Scientist: The target is a histidine phosphatase family protein from Kouleothrix sp.

Target sequence: MTDRLILIRHSQSRPAPGLAPSHYPLTELGRRRCRALAARLAAYAPDLIVASDERKTRETAALTAAHMGLPHVVAPDLHEHRREQVGWLAQEQFDASVQAGFAQPDARVFGEETFNQARDRFAGGVRAALAQHAGHRIAIVTHGTVLALFIAQHAGVAAMPFWHSLGMPAIVVVALPGYRLLEVVEQVRE

Starting minibinder: MKVYHDKDFQASELVHEFFLSIIREGKSFNLLTNENLLKFAKSEGVELTDEMIKLLKEALRMKMYN

Predicted structure:
């Protein structure tokens, strides 16, 4: 039985005006960092990598799993705060929208769900993945906003500063049950 | 590997350290701008060639949008 859950923010991805966020690919640096991610994950001994259903997380999971010789699967409800239909915002407008989301998590200030809806959906996805893979030590590859909201709910950290502190990729380890925060690797480096 | 000395890697690391400096000092996140990133990089001893400026701005965008 596993006493911990490993959560991963995907590796560096490249935003592009012509793509919805779920279709952003990894950068070349982001792909290279998956080797370092695999090396760092070995200490936690996961036996299965579970990805959200977005391109950047599927790529992170596939490359990392290959380096570790592990299976990987995709699971529902682990995706980022839904902002698929927002279109391309200027950097300042995007930052202001995200700040407003953290400040007003019950309001639909941008995107297709509130921040609290995204948090609760993600928490449900985590519970489902743990139940589906009972007996496994899973590592979940997911995203910055939902991860920060989830950890803030259980660890007494402020969500937005935590979100800003995470690099790509990052590792967050929590205890089971109860999701007590055990360790943060803010940015995985080679 | 010469990839480790890649300016892309350096720019990514500088942006990460820039964000941490703002967080550690309790400063407003409105300061997470290209102008202040370039000032931060210069204060760290980085030569701001046209290539490095482009890479730093690109790395900031990637950090902000992901």
């Amino acid at each position: 039985m596993t006493d911990r859950l490993i959560l991963i923010r995907h590796s560096q991805s490249r935003p592009a005006p012509g793509l919805a966020p779920s279709h952003y690919p990894l950068t070349e640096l982001g792909r290279r960092r998956c080797r370092a991610l695999a090396a760092r994950l070995a200490a936690y001994a996961p036996d299965l990598i579970v990805a959200s259903d977005e391109r950047k997380t599927r790529e992170t999971a596939a490359l990392t799993a290959a380096h570790m010789g592990l299976p990987h699967v995709v699971a529902p409800d682990l995706h980022e705060h839904r902002r698929e239909q927002v279109g391309w915002l200027a950097q300042e407008q995007f930052d202001a929208s995200v700040q407003a989301g953290f400040a007003q998590p019950d309001a639909r200030v941008f995107g297709e769900e509130t921040f609290n809806q995204a948090r609760d959906r993600f928490a449900g996805g985590v519970r489902a993945a743990l139940a589906q893979h009972a007996g496994h030590r899973i590592a979940i590859v997911t995203h910055g906003t939902v991860l920060a909201l989830f950890i803030a709910q259980h660890a007494g950290v402020a969500a937005m500063p935590f979100w800003h502190s995470l690099g790509m990729p990052a590792i967050v380890v929590v205890a089971l049950p109860g999701y007590r925060l055990l360790e943060v690797v803010e940015q995985v480096r080679e | 590997m010469k990839v480790y000395h890649d300016k892309d890697f350096q720019a990514s690391e500088l942006v990460h350290e820039f964000f941490l400096s703002i967080i550690r000092e309790g400063k407003s996140f409105n300061l997470l701008t290209n102008e202040n990133l370039l000032k931060f990089a210069k204060s760290e001893g980085v030569e701001l060639t046209d290539e490095m400026i482009k890479l730093l701005k690109e790395a900031l965008r990637m950090k902000m949008y992901n």

Colleague: All the structures and binding outcomes here are computed predictions, not measurements.

Scientist: Should I prioritize a binder with Phe9His, Leu20Glu and Met62Leu?

Colleague: No, predicted binding falls. In the starting binder's first helix, Phe9 grazes the target's Leu29 and Arg33, and Leu20 rests on its Ser165. Met62, in the third helix, lies against target Gln12, Pro15 and Thr27. The new design has no reliable pose, and no single swap can be blamed.

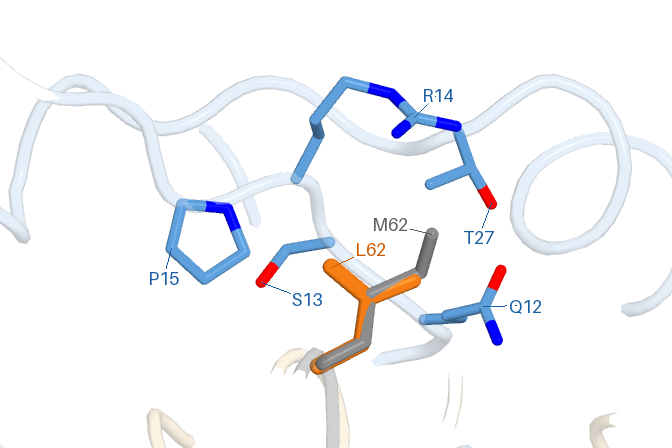
Met62Leu near target Gln12, Pro15 and Thr27, with the old side chain gray, the new one orange and target residues blue. The close-ups each come from a single predicted structure, whose polar contacts are dashed; the text follows the consensus of the predictions, so the two can differ.

Scientist: Would Met64Tyr outcompete the parent sequence, our best so far?

Colleague: No, it is predicted to lose. Met64, in the third helix, packs against target Asp95. A rigid ring may fit there less easily than flexible methionine, though the variant's placement is too uncertain to tell.

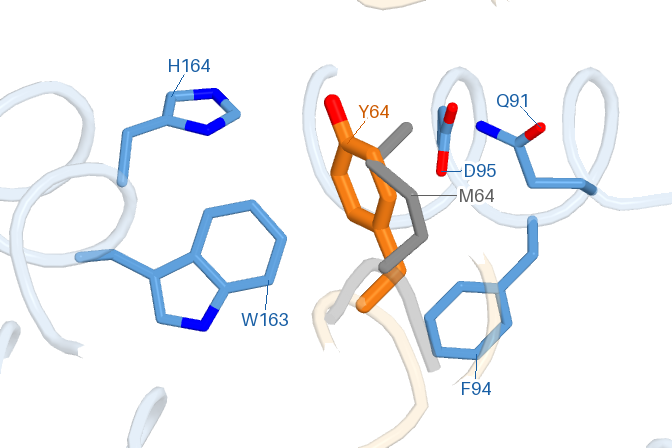
Met64Tyr beside target Phe94, Asp95 and His164.

Scientist: Any binding penalty from Phe29Leu?

Colleague: Yes, a large predicted one. Phe29 reaches from a binder loop onto target Met160, Pro161 and His164. With leucine, no convincing pose emerges, suggesting that this patch needs a broad aromatic face as well as hydrophobicity.

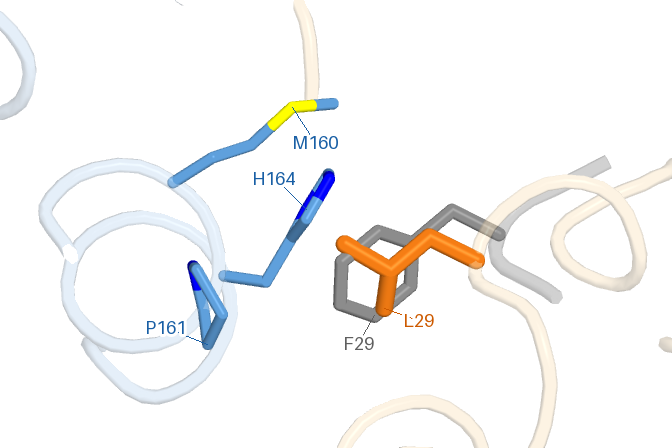
Phe29Leu with target Met160, Pro161 and His164.

Scientist: Is binding worse or better with Glu17His?

Colleague: Worse, as modelled. Glu17, in the first helix, forms a salt bridge with target Arg189, while the largely neutral histidine finds no lasting partner. Binder His16 also loses its packing on target Glu186, and Leu20 on target Ser165, so the missing charge may loosen this stretch of helix.

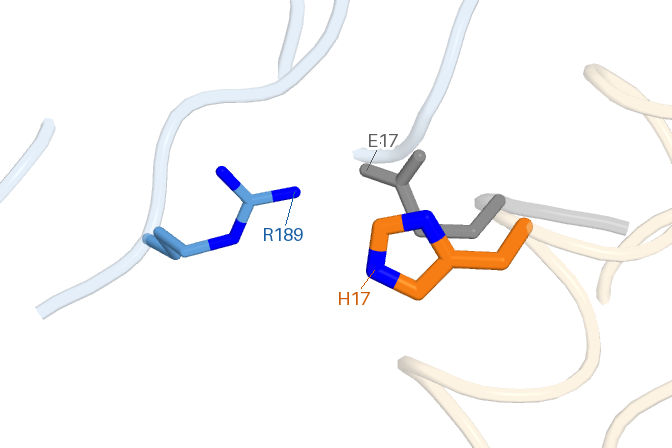
Glu17His near target Arg189.

Scientist: Should Leu20Asn be high on my list?

Colleague: No, expected binding drops sharply. Leucine sits against target Ser165, and the asparagine design cannot be placed with confidence. A polar group may be costly here if it sheds water without finding hydrogen-bond partners.

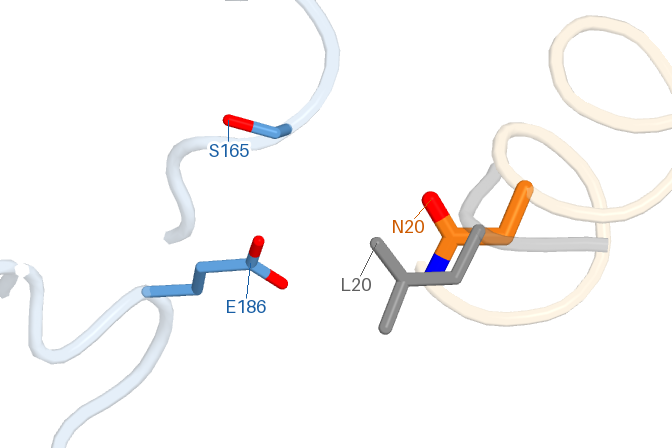
Leu20Asn beside target Ser165 and Glu186.

Scientist: Would Glu13Leu beat the parent sequence?

Colleague: No, it is predicted to lose badly. From the first helix, Glu13 makes salt bridges with target Arg33 and Arg189, packs on the latter and hydrogen-bonds to target Gln187. Leucine cannot supply those polar interactions, which may be why no dependable pose remains.

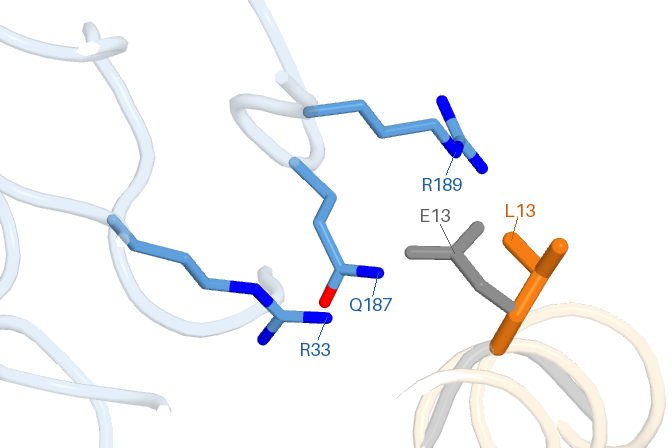
Glu13Leu overlaid on the parent pose, with target Arg33, Gln187 and Arg189.

Scientist: Is there a penalty for Glu13Gln?

Colleague: Yes, a heavy one in the prediction. Glutamine keeps glutamate's size and can hydrogen-bond, but it cannot form salt bridges with the target's arginines. The pose is again uncertain, which points to the negative charge as the key feature.

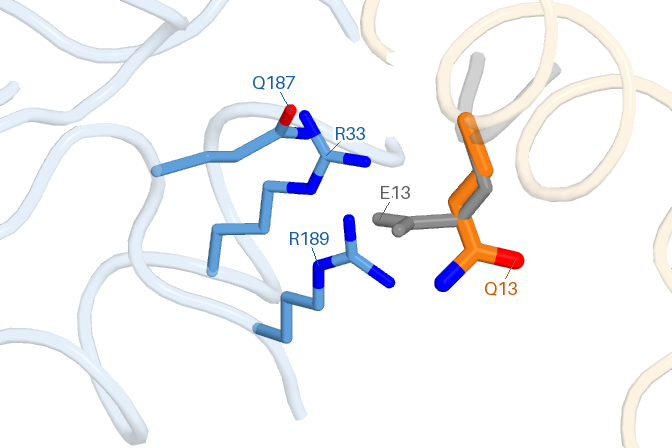
Glu13Gln among target Arg33, Gln187 and Arg189.

Scientist: Does Ile23Met make binding worse or better?

Colleague: Much worse, by prediction. Ile23, in the first helix, nestles against target His164 and Ser165. The methionine design has no trustworthy pose; perhaps a compact, branched side chain fits better than a long, flexible one.

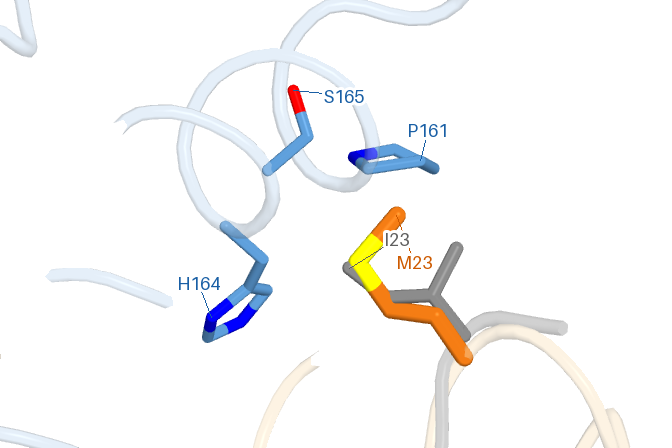
Ile23Met beside target Pro161, His164 and Ser165.

Scientist: Should I prioritize Leu60Ser?

Colleague: No, computed binding falls steeply. Leu60, in the third helix, only brushes target Gln91, so its contacts don't explain why the serine design lacks a clear pose. Leucine may support the binder's own fold.

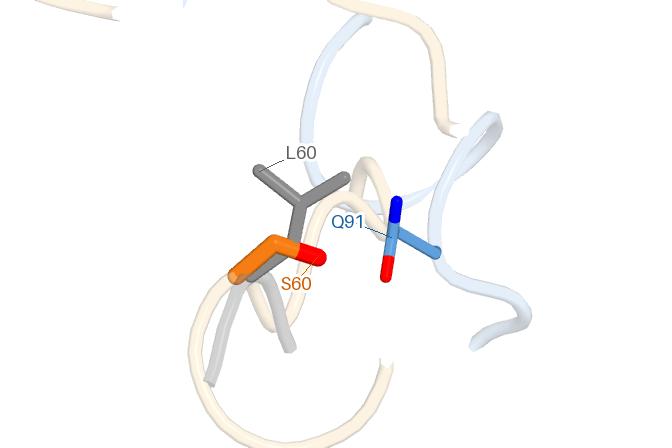
Leu60Ser overlaid on the parent pose, near target Gln91.

Scientist: Would Glu13Leu, Phe29Tyr and Arg61Thr together outcompete the parent sequence?

Colleague: No, they are expected to trail far behind. The swaps remove Glu13's charge, add a hydroxyl to the ring at position 29, and replace a third-helix arginine that leans on target Trp88. No reliable pose results. Glu13Leu is very damaging alone, so this says little about the other two.

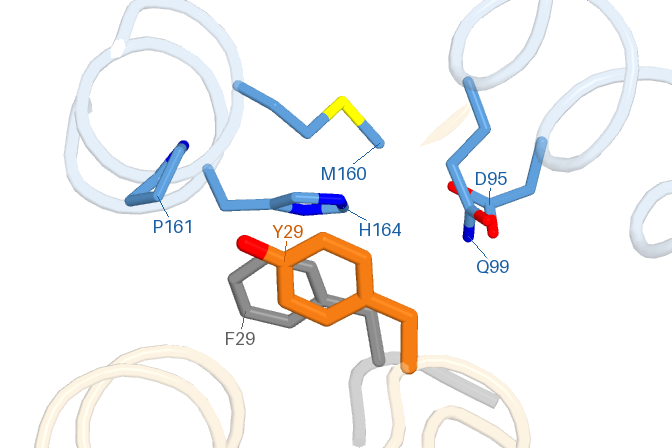
Phe29Tyr near target Met160, Pro161 and His164.

Scientist: Any penalty from combining Ser12Asp, Asn30Asp and Tyr65Arg?

Colleague: None; it's a predicted bonus, and this design becomes the parent sequence. In the first helix, Ser12's hydrogen bond to target Arg33 gives way to a salt bridge from Asp12, which also hydrogen-bonds to target Gln12 and Gln187 and packs on Leu29. Loop position 30 skims target Gln99 either way.

In the third helix, Arg65 keeps tyrosine's packing on target Pro15, Trp88, Gln91 and Phe94 and its hydrogen bond to the Leu89 backbone, but bonds to Gln91's side chain instead of its backbone. Binder Arg61 loses its packing on target Trp88, and Asn66 on target His10. This design alone cannot apportion the credit.

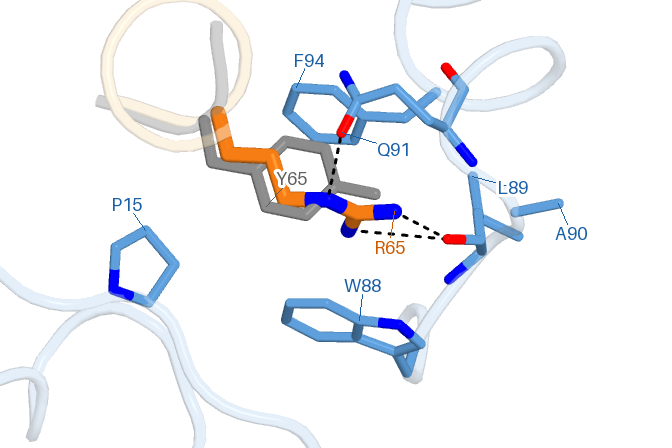
Tyr65Arg among target Pro15, Trp88, Leu89, Gln91 and Phe94.

Scientist: Is binding worse or better with Asp8Gln, Leu20Ala and Arg61Glu?

Colleague: Neither; predicted binding is about the same, so the parent sequence stays. Asp8, in the first helix, grazes target Leu29, and glutamine grazes that and Arg14. Ala20 gives up the contact with target Ser165. Glu61 settles against target Gln91, which arginine only brushed, and Asn66 regains target His10. Gains may offset losses, but leucine at 20 seems dispensable in this combination.

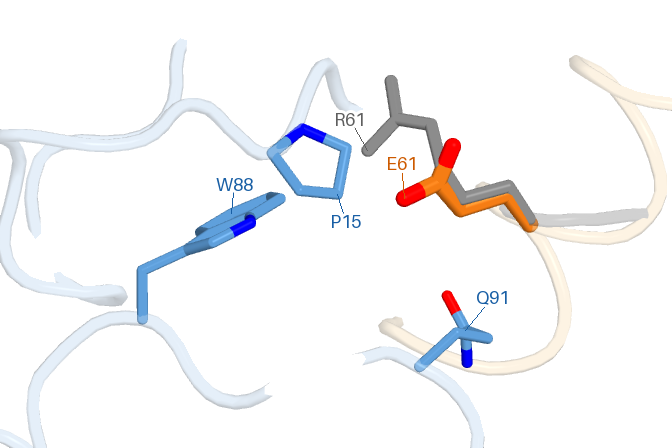
Arg61Glu near target Pro15, Trp88 and Gln91.

Scientist: Is Glu13Ile worth prioritizing?

Colleague: No, modelled binding falls a long way. Isoleucine still packs on target Arg189 but loses the salt bridge to it, and Asp12's hydrogen bond to target Gln187 disappears. New packing by Phe9 and Asp12 on target Arg33, and Leu20 on target Glu186, doesn't compensate. Again, the charge appears decisive.

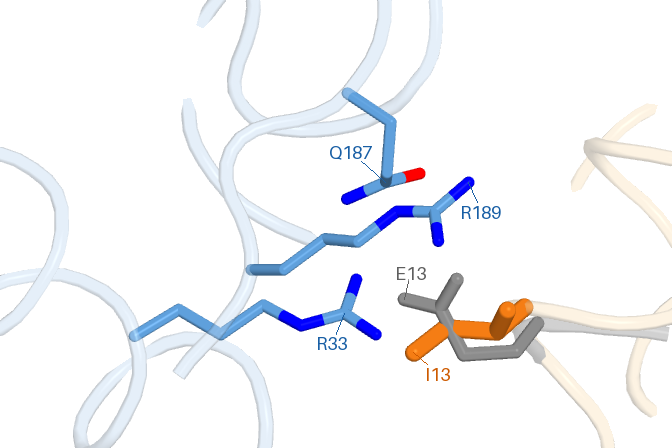
Glu13Ile with target Arg33, Gln187 and Arg189.

Scientist: Would Lys63Arg outcompete the parent sequence?

Colleague: Yes, it is predicted to, and it becomes the new parent sequence. From the third helix, both side chains hydrogen-bond to the backbone of target His164 and Leu166, despite the like charge of target Arg9 nearby. Binder Asn66 picks up packing on target His10. Arginine's flat guanidinium may meet those backbone carbonyls better, though its unchanged contacts don't establish that.

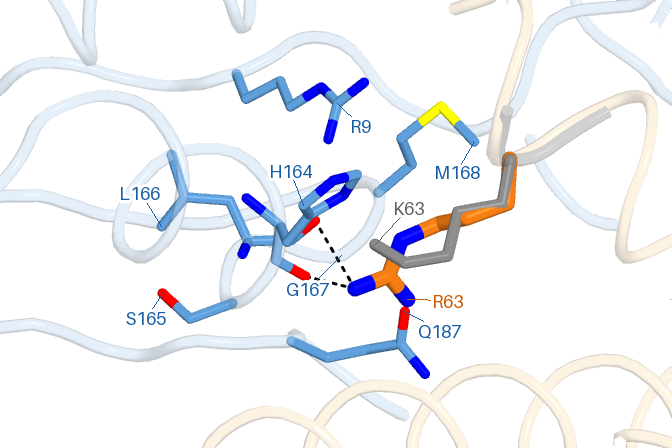
Lys63Arg near target Arg9, His164 and Leu166.

Scientist: Does Asp8His carry a penalty?

Colleague: None to speak of in the prediction, and no bonus either, so the parent sequence stands. Asp8 now has a salt bridge with target Arg32, whereas histidine just skims target Leu29. That bridge apparently contributes little.

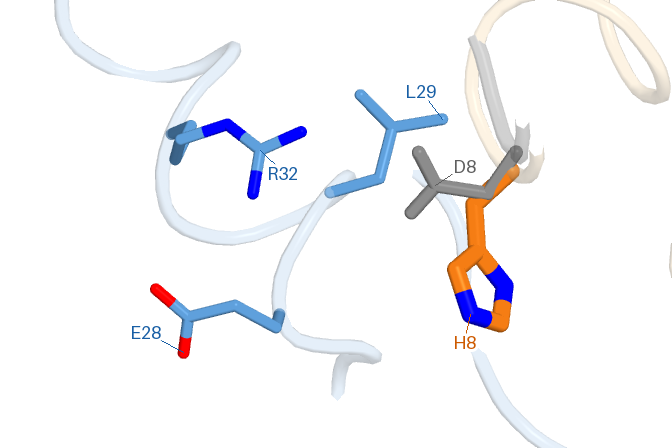
Asp8His beside target Leu29 and Arg32.

Scientist: Worse or better with Asp8Glu, Asp12Gln and Arg65Lys?

Colleague: Far worse, as computed, with no credible pose. Glu8 lengthens the acid facing target Arg32, Gln12 removes the binder's charge facing target Arg33, and Lys65 lacks the guanidinium by target Gln91. Since position 8 tolerates other swaps, I suspect the latter two, but neither is isolated.

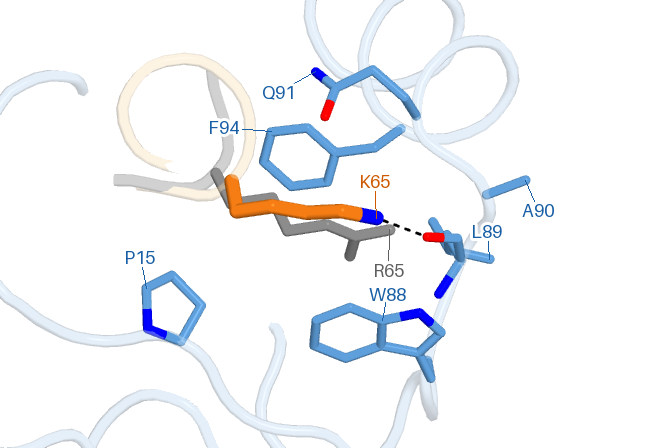
Arg65Lys among target Pro15, Trp88, Gln91 and Phe94.

Scientist: Should I prioritize going back with Arg65Tyr?

Colleague: No, predicted binding falls. Tyrosine packs on the same target residues, but its hydrogen bond returns to the Gln91 backbone, and binder Met64 loses its packing on target His164. Either difference could matter. The reversal suggests that Arg65 contributed to the earlier three-swap gain.

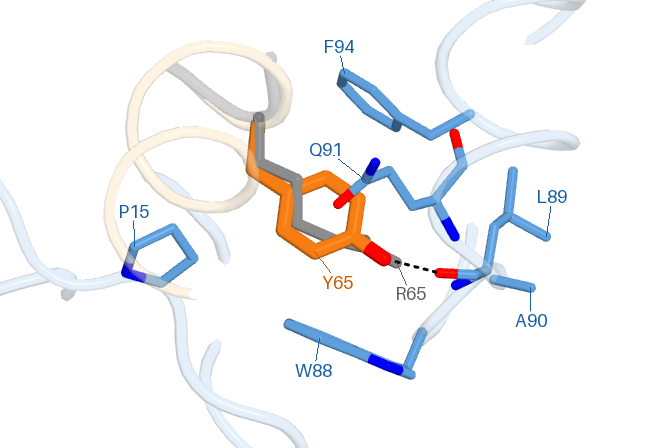
Arg65Tyr with target Trp88, Leu89, Gln91 and Phe94.

Scientist: Would Phe9Asp beat the parent sequence?

Colleague: Yes, it is expected to, and it is kept. Phenylalanine only grazes target Leu29 and Glu190, whereas aspartate packs on Leu29 and forms a salt bridge with target Arg33. That attraction plausibly outweighs repulsion from Glu190. Binder His5 also gains packing on Glu190, while Lys2 comes near the like-charged target Arg189.

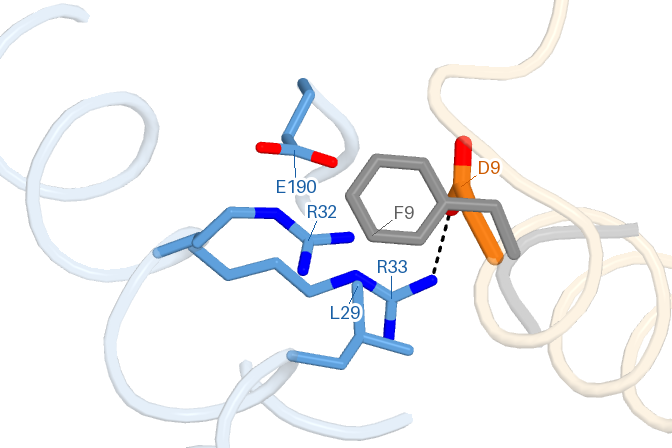
Phe9Asp near target Leu29, Arg32, Arg33 and Glu190.

Scientist: Which design is best overall?

Colleague: The one carrying Phe9Asp, Ser12Asp, Asn30Asp, Lys63Arg and Tyr65Arg. Its predicted binding is far better than the starting design's, and its interface is modelled with confidence.

Final sequence: MKVYHDKDDQADELVHEFFLSIIREGKSFDLLTNENLLKFAKSEGVELTDEMIKLLKEALRMRMRN

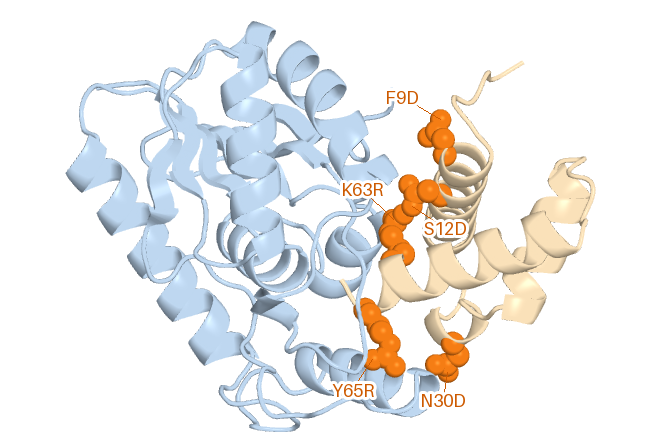
The whole final complex, with the target pale blue, the binder pale orange and side chains that differ from the start as orange spheres.

Scientist: What does this target want from a binder?

Colleague: The predictions favor an acidic face on the first helix, with Asp9, Asp12 and especially Glu13 facing target Arg33. Glu17 is also preferred to histidine. Against the target's Met160 to Ser165 stretch, they favor aromatic Phe29 and branched Ile23, with Phe19 and Leu32 also packing on target His164.

At the binder's far end, they favor Arg63 bonding to the target's backbone and Arg65 lying against target Trp88, Gln91 and Phe94. Asn66 adds hydrogen bonds to target Arg9 and Ser13, though no swap tests it. Position 8 appears tolerant, and Asp30's contribution is unknown.

The predictions argue against removing the charge at 13, or placing asparagine at 20, methionine at 23, leucine at 29, serine at 60 or tyrosine at 64.